Swaps in a minibinder against ribosomal RNA large subunit methyltransferase H

The target is ribosomal RNA large subunit methyltransferase H from Thermotogaceae.

Target sequence: MKIKIIVVGKLKGFATVAVQEYLKMLQGYSRIQIVQVKGSTYLDSSCDEHLLNQEAEQVMKHLKDDYVILLDERGKEYDSIGFAKHFEGLLALPKSLVFVIGGPFGVSETLRKRADEMISLSKLTFTHQLAVVVLLEQLLRAFKIINNEKYHY

Starting binder sequence: HNLTKAERLDLAFDTLMDNAQRAVAEARKRGEDTEEALEAVMEAAKAEHPQYQHSLEFQNGFGYVQVVEGDDENDDDDFISVAAVNVAQ

Modelled complex:
Amino acid sequence: MKIKIIVVGKLKGFATVAVQEYLKMLQGYSRIQIVQVKGSTYLDSSCDEHLLNQEAEQVMKHLKDDYVILLDERGKEYDSIGFAKHFEGLLALPKSLVFVIGGPFGVSETLRKRADEMISLSKLTFTHQLAVVVLLEQLLRAFKIINNEKYHY
Amino acid sequence: HNLTKAERLDLAFDTLMDNAQRAVAEARKRGEDTEEALEAVMEAAKAEHPQYQHSLEFQNGFGYVQVVEGDDENDDDDFISVAAVNVAQ
């Protein structure tokens, strides 16, 4: 089973360590590939749609006929059990799964339209690095729930 | 009709990971060093795709594989793919 996570921006410092630990824990459930694509260069102003479209183009290069789940604050929220049930259904699809995490200014409308669904991890805003770590934790928890395993803190 | 840079990297990375898992599994069956098996796969990938920067880090029975297209310092087209390989005996 392969899952791809595409993140706009690079992972550094604490996030690198956390990601390695979660990839280790997830190895028995799925092969997870994390693709870091370059975010747009901040020139001297806040983000505009042109910069978001450039980021979307970078993400789109890694997509084929995949089922795309966009992590976005406007997306559907789940509790842990609800997400596990939904994720089990996604694993049954005849398509590869790709999760997309946008950059600091969100994502373009083009990318939202490409997404097959949107999921929100929280009403709170996370950095892209933290969002990757939270996603990996939720995937691990979902796999354990699907397999009737206990997840101990 | 021609593959993009991103598509070439993704294909090369998938091939690398398939070769890595196979080589490690074979080494494990023969009682051979699994880390050396993964290192050999990484060297072959480096020779086949010298345009990429390959790195491998071992920790606690896992090899962490990274492939980078471009220069991390200033390249606008940088793509970084990472995954883990179980090398535990």
């Amino acid at each position: 089973m392969k899952i791809k996570i595409i993140v706009v921006g690079k992972l550094k410092g604490f996030a690198t360590v956390a990601v390695q630990e979660y990839l280790k824990m997830l190895q028995g459930y799925s092969r997870i590939q994390i693709v870091q694509v370059k975010g747009s260069t901040y020139l001297d102003s806040s983000c505009d749609e042109h910069l978001l479209n450039q980021e979307a183009e970078q993400v789109m290069k890694h997509l084929k006929d995949d089922y795309v789940i966009l992590l976005d604050e406007r997306g559907k929220e789940y509790d842990s059990i609800g997400f596990a049930k939904h994720f089990e259904g996604l694993l049954a699809l005849p398509k590869s799964l790709v999760f997309v995490i946008g950059g600091p200014f969100g994502v373009s409308e083009t990318l939202r339209k490409r997404a097959d669904e949107m999921i929100s991890l929280s009403k709170l805003t996370f950095t892209h690095q933290l969002a990757v770590v939270v996603l990996l934790e939720q995937l691990l928890r979902a796999f354990k729930i699907i397999n009737n395993e206990k997840y101990h803190y | 009709h021609n593959l993009t840079k991103a598509e070439r990297l993704d294909l090369a990375f998938d091939t690398l990971m398939d070769n890595a898992q196979r080589a490690v599994a074979e080494a494990r069956k023969r009682g051979e060093d699994t880390e050396e098996a993964l290192e050999a796969v990484m060297e072959a990938a480096k020779a086949e795709h010298p345009q990429y920067q390959h790195s491998l880090e071992f920790q606690n029975g896992f090899g962490y594989v990274q492939v980078v297209e471009g220069d991390d310092e200033n390249d606008d087209d940088d793509f970084i793919s990472v995954a883990a390989v179980n090398v535990a005996q």

All structures and binding changes described here are computed predictions, not measurements.

1. Is predicted binding increased, decreased or unchanged by Met17Ala/Asn60Tyr/Tyr64His in the starting binder? Result: Decreased. On the binder's second strand, His64 still rests against target Gln20 but lacks the tyrosine's hydrogen bond to that residue's backbone. Ala17 keeps contact with target Arg31, while Tyr60 finds no steady partner. Other contacts fade too, including binder Asp76's salt bridge to target Lys38, and no single swap can be blamed. The starting binder remains the template, the best design so far.

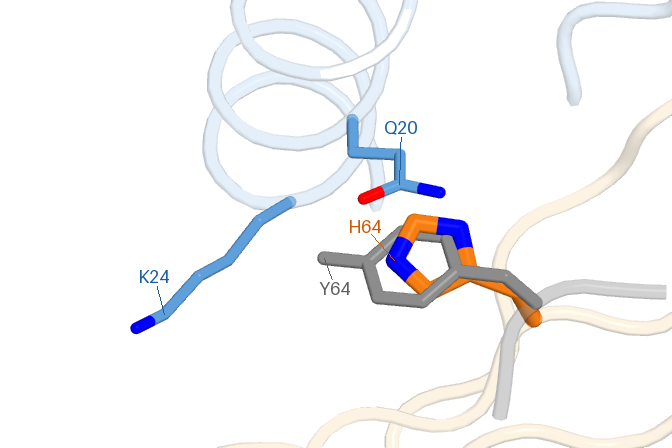
Tyr64His near target Gln20 and Lys24, with the old side chain gray, the new one orange and target residues blue. Each close-up shows one of several predicted models, with close polar atoms joined by dashes; the discussion ignores those that don't recur across predictions.

2. After Gln21Glu/Phe79Tyr/Ser81Ala, does predicted binding go down? Result: No, it goes up sharply. On the binder's first helix, Glu21 turns a hydrogen bond with target Arg31 into a salt bridge, a plausible gain from pairing opposite charges. On the third strand, Tyr79 stays against target His62 and trades Val37 and Gln58 for Val35, while Ala81 gives up the serine's hydrogen bond to target Gln33. The three swaps share the credit and enter the template.

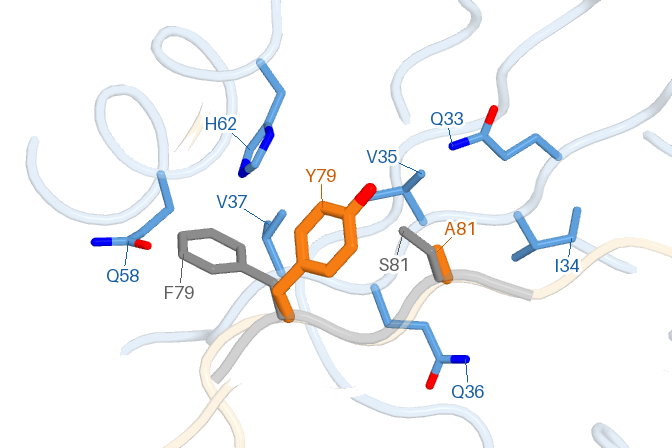
Phe79Tyr and Ser81Ala beside target Gln33 to Val37, Gln58 and His62.

3. Does Asp10Asn/Asp18Asn rank better than the template, worse, or tie? Result: Far worse. Both positions lie on the binder's first helix. Asn10 keeps a hydrogen bond to target His62 but no longer nestles against it, and Asn18 offers target Arg31 a hydrogen bond in place of a salt bridge. Asparagine is nearly the shape of aspartate, so losing negative charge beside this basic surface is the likely cause. The template stands.

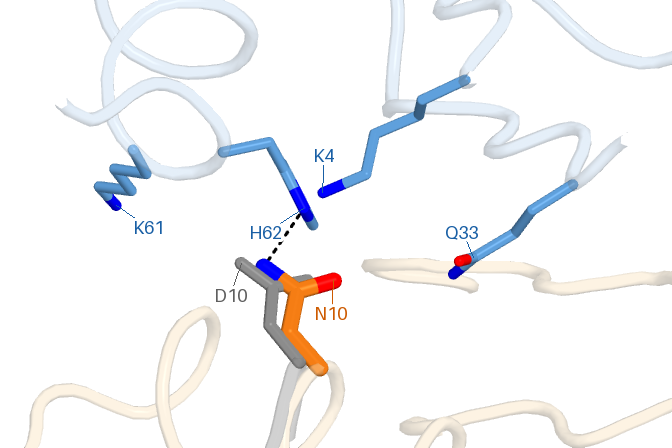
Asp10Asn among target Lys4, Gln33, Lys61 and His62.

4. Does Asp10Glu/Glu21Lys/Asp76Gly strengthen or weaken the modelled complex? Result: Weakens it greatly. The variant cannot be placed reliably on the target, so its contacts are unknown. In the template, Asp10 hydrogen-bonds to target His62, while Glu21 and Asp76 form salt bridges with target Arg31 and Lys38. Removing two acids and putting a lysine opposite an arginine probably spoils the charge match. The swaps are dropped.

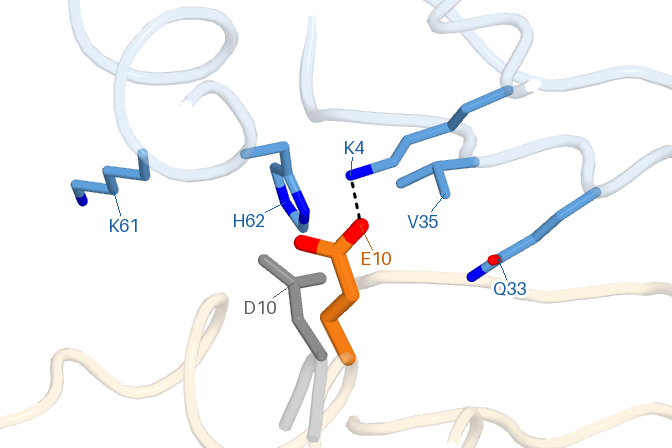
Asp10Glu with target Lys4, Gln33, Val35, Lys61 and His62.

5. What does Asp14Tyr/Glu21Ile do to predicted binding? Result: It becomes much weaker. Again no dependable arrangement of the complex emerges. The template's Asp14 and Glu21 pair with target Lys2 and Arg31, and neither bulky, uncharged replacement can form a salt bridge, which may explain the loss. The template keeps both acids.

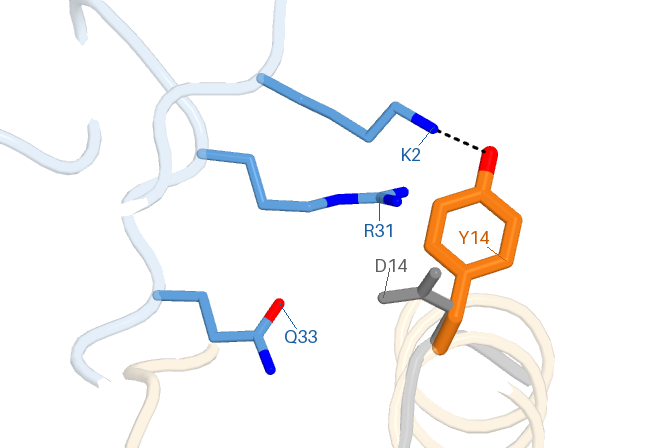
Asp14Tyr near target Lys2, Arg31 and Gln33.

6. Does Asp78Pro/Val82Thr improve the expected affinity? Result: No, it drops. The binder's third strand pairs with the target backbone to backbone, Asp78 with target Lys38 and Val82 with target Ile34. Thr82 keeps its bond, but Pro78 does not, consistent with proline having no amide hydrogen and fitting strands poorly. Binder Asp76 also parts from target Lys38, and binder Ile80 from target Lys10. Neither swap is kept.

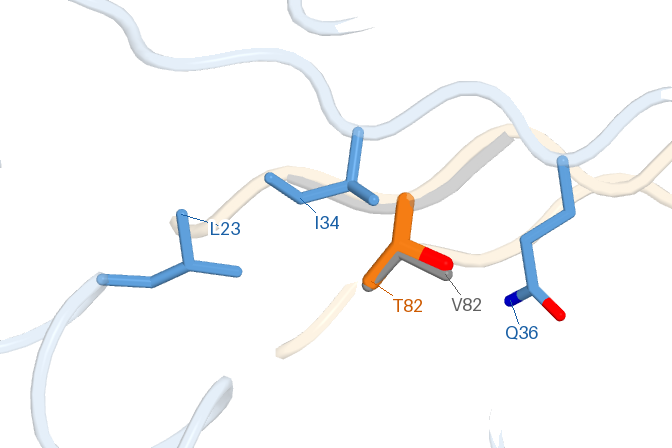
Val82Thr beside target Leu23, Ile34 and Gln36.

7. Is predicted binding increased, decreased or unchanged by Asp77Trp? Result: Increased. In this binder loop, aspartate makes a salt bridge with target Lys10, whereas tryptophan spreads across target Lys10, Gln36, Val37 and Lys38. Binder Asp72 takes over the pairing with Lys10, although binder Asp76 loses its bridge to Lys38. The broad ring seems to be worth more here than the charge, and Trp77 joins the template.

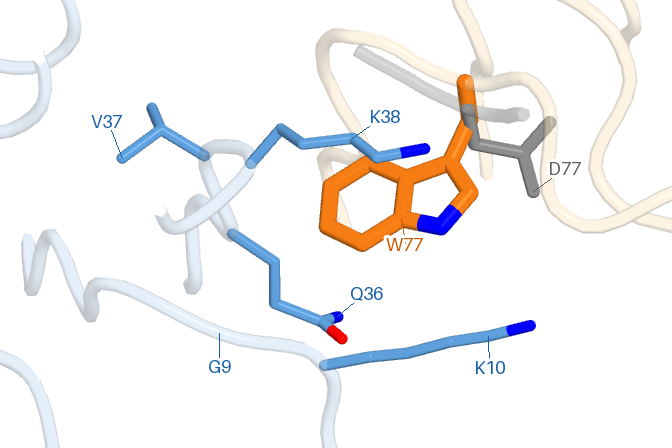
Asp77Trp among target Gly9, Lys10, Gln36, Val37 and Lys38.

8. After Leu9Phe/Asn60Asp, does predicted binding go down? Result: No, it goes up. The binder's loop residue Asn60 only grazes target Lys24, but Asp60 forms a salt bridge with it, despite the like charge of target Glu21 nearby. Binder Phe9, like the leucine before it, just brushes target His62. The bridge is the more visible explanation, though this step does not separate the swaps. Both are carried forward.

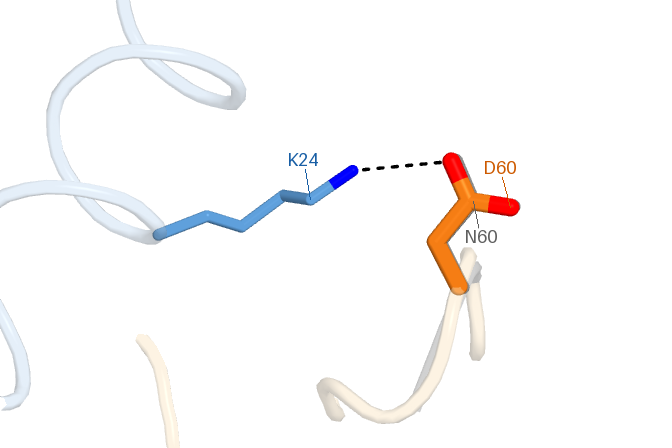
Asn60Asp opposite target Lys24.

9. Does Asp60Ala/Tyr64Ile/Val85Glu rank better than the template, worse, or tie? Result: Far worse. There is no trustworthy model of the bound variant to inspect. Ala60 cannot keep the salt bridge to target Lys24, Ile64 replaces a ring lying against target Gln20, and Glu85 adds charge at a strand position that had no steady target contact. Any of these could contribute, and the template is unchanged.

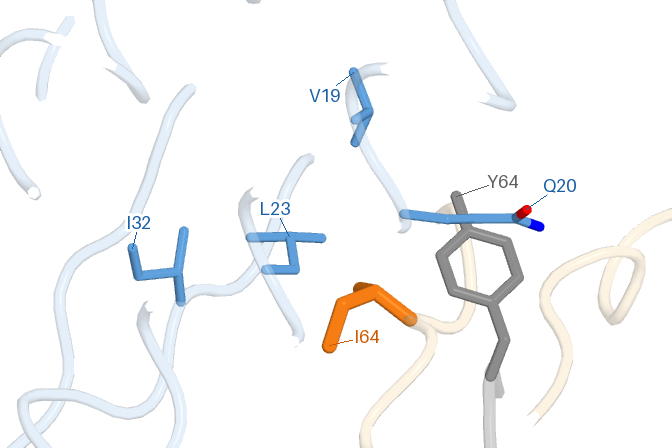
Tyr64Ile with target Val19, Gln20, Leu23 and Ile32.

10. Does Glu57Thr/Gln59Lys/Tyr64Ile strengthen or weaken the modelled complex? Result: Neither, to any clear degree. On the binder's first strand, Thr57 loses the hydrogen bond to target Gln20, while Lys59 gains a salt bridge with target Glu21, so the two may offset each other. Ile64 still lies against target Gln20, suggesting that this swap alone does not account for step 9. The template stays.

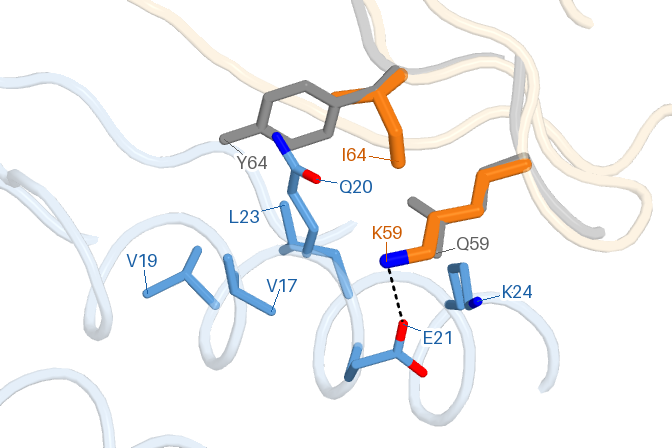
Tyr64Ile and Gln59Lys near target Gln20, Glu21, Leu23 and Lys24.

11. What does Trp77Ile/Val82Tyr do to predicted binding? Result: It becomes much weaker. Of the target patch that the tryptophan covers, Ile77 reaches only Lys10. Tyr82 keeps the backbone bond to target Ile34, touches target Val19 and Leu23, and hydrogen-bonds to Gln20. Meanwhile, binder Asp10 loses a salt bridge to target Lys4, and binder Asp75 a backbone hydrogen bond to target Lys38. Reduced loop coverage may be responsible, or the large tyrosine may shift the binder. Both swaps are set aside.

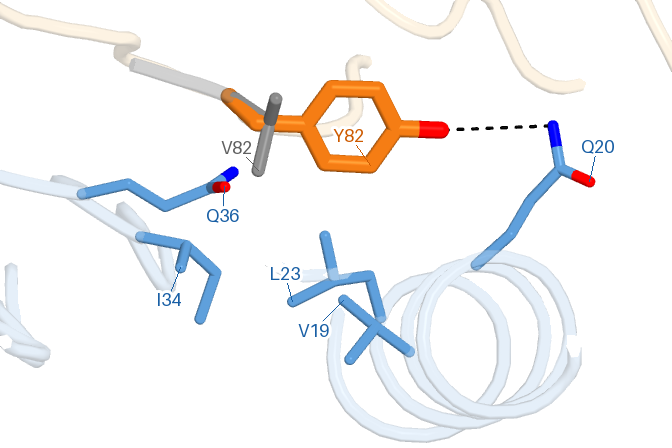
Val82Tyr among target Val19, Gln20, Leu23, Ile34 and Gln36.

12. Does Ala6Ile/Phe9Val/Tyr79Phe improve the expected affinity? Result: No, it drops steeply. Binder Ile6 meets target Lys61 and His62 as alanine does, Val9 loses a faint contact with His62, and Phe79 sits against target Val35 and His62. Farther off, the backbone bond between binder Asp78 and target Lys38 disappears. These modest changes do not readily explain so large a loss. The template holds.

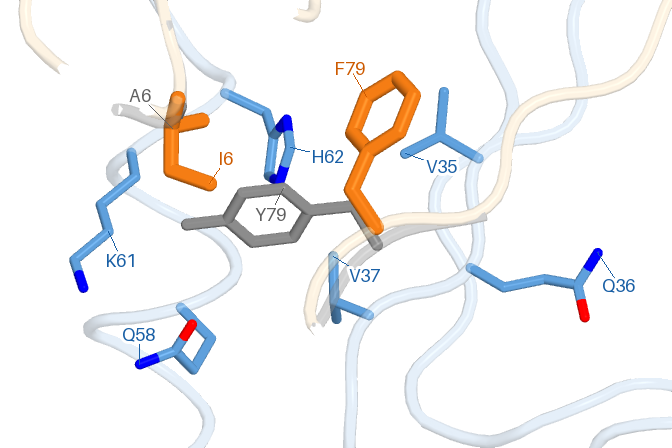
Tyr79Phe and Ala6Ile near target Val35, Gln58, Lys61 and His62.

13. Is predicted binding increased, decreased or unchanged by Trp77Asp? Result: Decreased. Binder Asp77 regains its salt bridge with target Lys10 but gives up the ring's broad contact. Binder Asp72 also lets go of target Lys10, and binder Asp75 of target Lys38. This reversal of step 7 again favors the ring over the charge, so Trp77 stays.

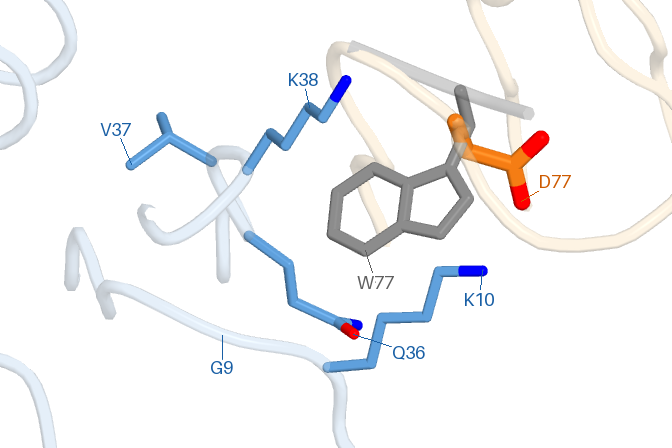
Trp77Asp beside target Gly9, Lys10, Gln36, Val37 and Lys38.

14. After Phe62Trp/Val82Ala, does predicted binding go down? Result: Yes, it does. On the binder's second strand, Trp62 lies against target Lys24 and Gln27 as phenylalanine does, gaining no partner for its extra bulk. Ala82 retains the backbone bond to target Ile34 but loses valine's snug contact with it. Binder Ala6 and Glu57 also lose touch with target His62 and Gln20, respectively. Either change in size could disturb the fit, and neither is adopted.

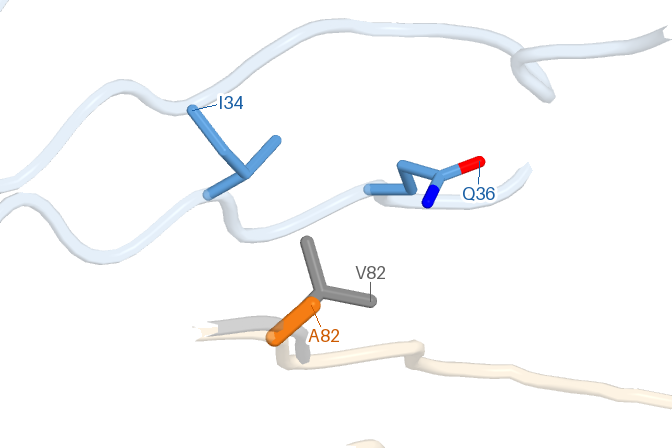
Val82Ala next to target Ile34 and Gln36.

15. Does Gln53Glu/Tyr64Ile/Val82Thr rank better than the template, worse, or tie? Result: Roughly a tie. Binder position 53 has no steady target contact either way. Ile64 touches target Gln20 and Lys24, while Thr82 keeps only the backbone bond to target Ile34. New hydrogen bonds from binder Gln59 to target Gln20 and Lys24 may make up for the one binder Glu57 loses. Since Thr82 is tolerated here, proline looks the likelier culprit in step 6. The template is retained.

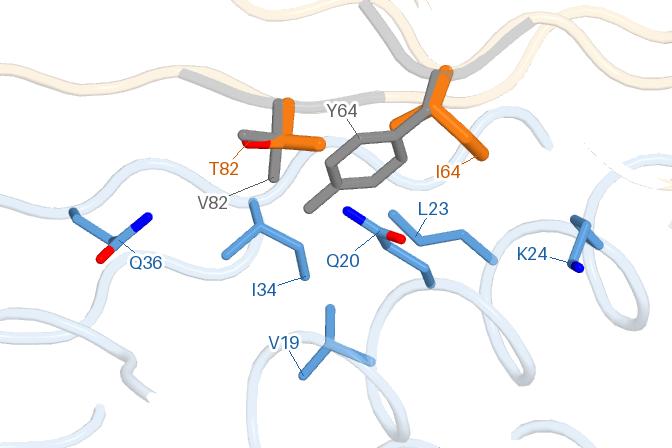
Val82Thr and Tyr64Ile with target Gln20, Leu23, Lys24 and Ile34.

16. Does Ala84Gln strengthen or weaken the modelled complex? Result: Neither; it ranks about the same. On the binder's third strand, Gln84 keeps alanine's contact with target Leu23, reaches target Lys24 and hydrogen-bonds to the backbone of target Gln20. Binder Gln59 gains a bond to Lys24 as binder Glu57 loses its bond to Gln20. The cost of immobilizing a flexible polar side chain may cancel the gains. Ala84 remains.

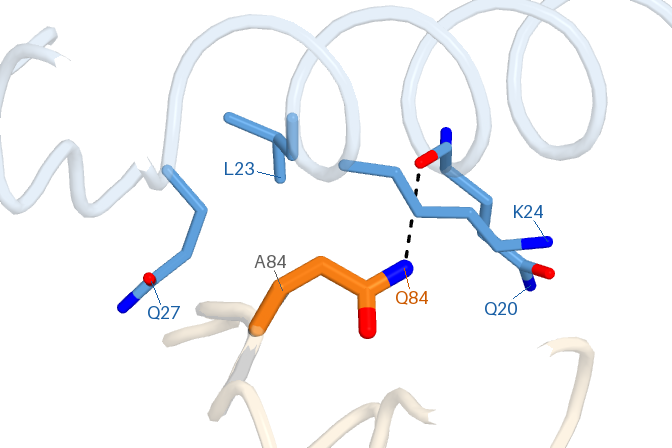
Ala84Gln among target Gln20, Leu23, Lys24 and Gln27.

The best design overall is the template from step 8, carrying Leu9Phe/Gln21Glu/Asn60Asp/Asp77Trp/Phe79Tyr/Ser81Ala. It ranks far above the start, and its interface is predicted with confidence.

Final binder sequence: HNLTKAERFDLAFDTLMDNAERAVAEARKRGEDTEEALEAVMEAAKAEHPQYQHSLEFQDGFGYVQVVEGDDENDDWDYIAVAAVNVAQ

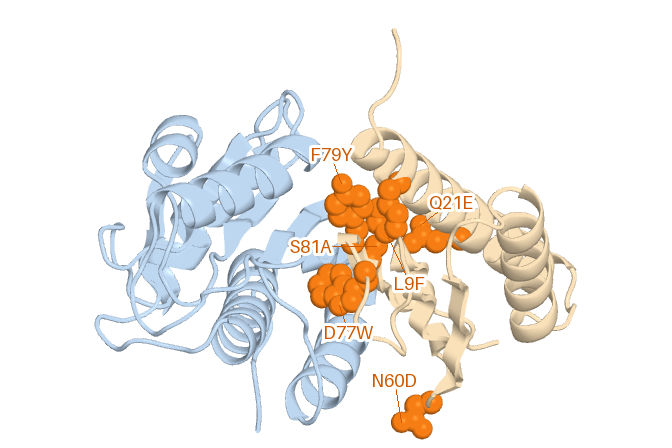
The final complex, with the target pale blue, the binder pale orange and side chains that differ from the start as orange spheres.

Against this target, the predictions favor an acidic face on the binder's first helix: Asp10 for target Lys4 and His62, Asp14 for target Lys2, and Asp18 and Glu21 for target Arg31. They also favor a third strand whose backbone pairs with target Lys38, Gln36 and Ile34 through binder positions 78, 80 and 82, with a valine-sized side chain at 82. The clearest single preference is for tryptophan at binder position 77, with nearby loop acids meeting target Lys10. Opposite the target helix, the favored binder sets Asp60 and Phe62 against target Lys24, while binder positions 64 and 84 tolerate some change. Support for binder Ala6, Phe9 and Tyr79 around target His62 comes only from combined swaps.

The predictions disfavor giving up the binder's ring at 77 and, on the evidence of combined swaps, neutralizing or reversing its helix acids, putting proline in the pairing strand, or making position 82 much larger or smaller. Extra contacts alone do not ensure a better predicted binder.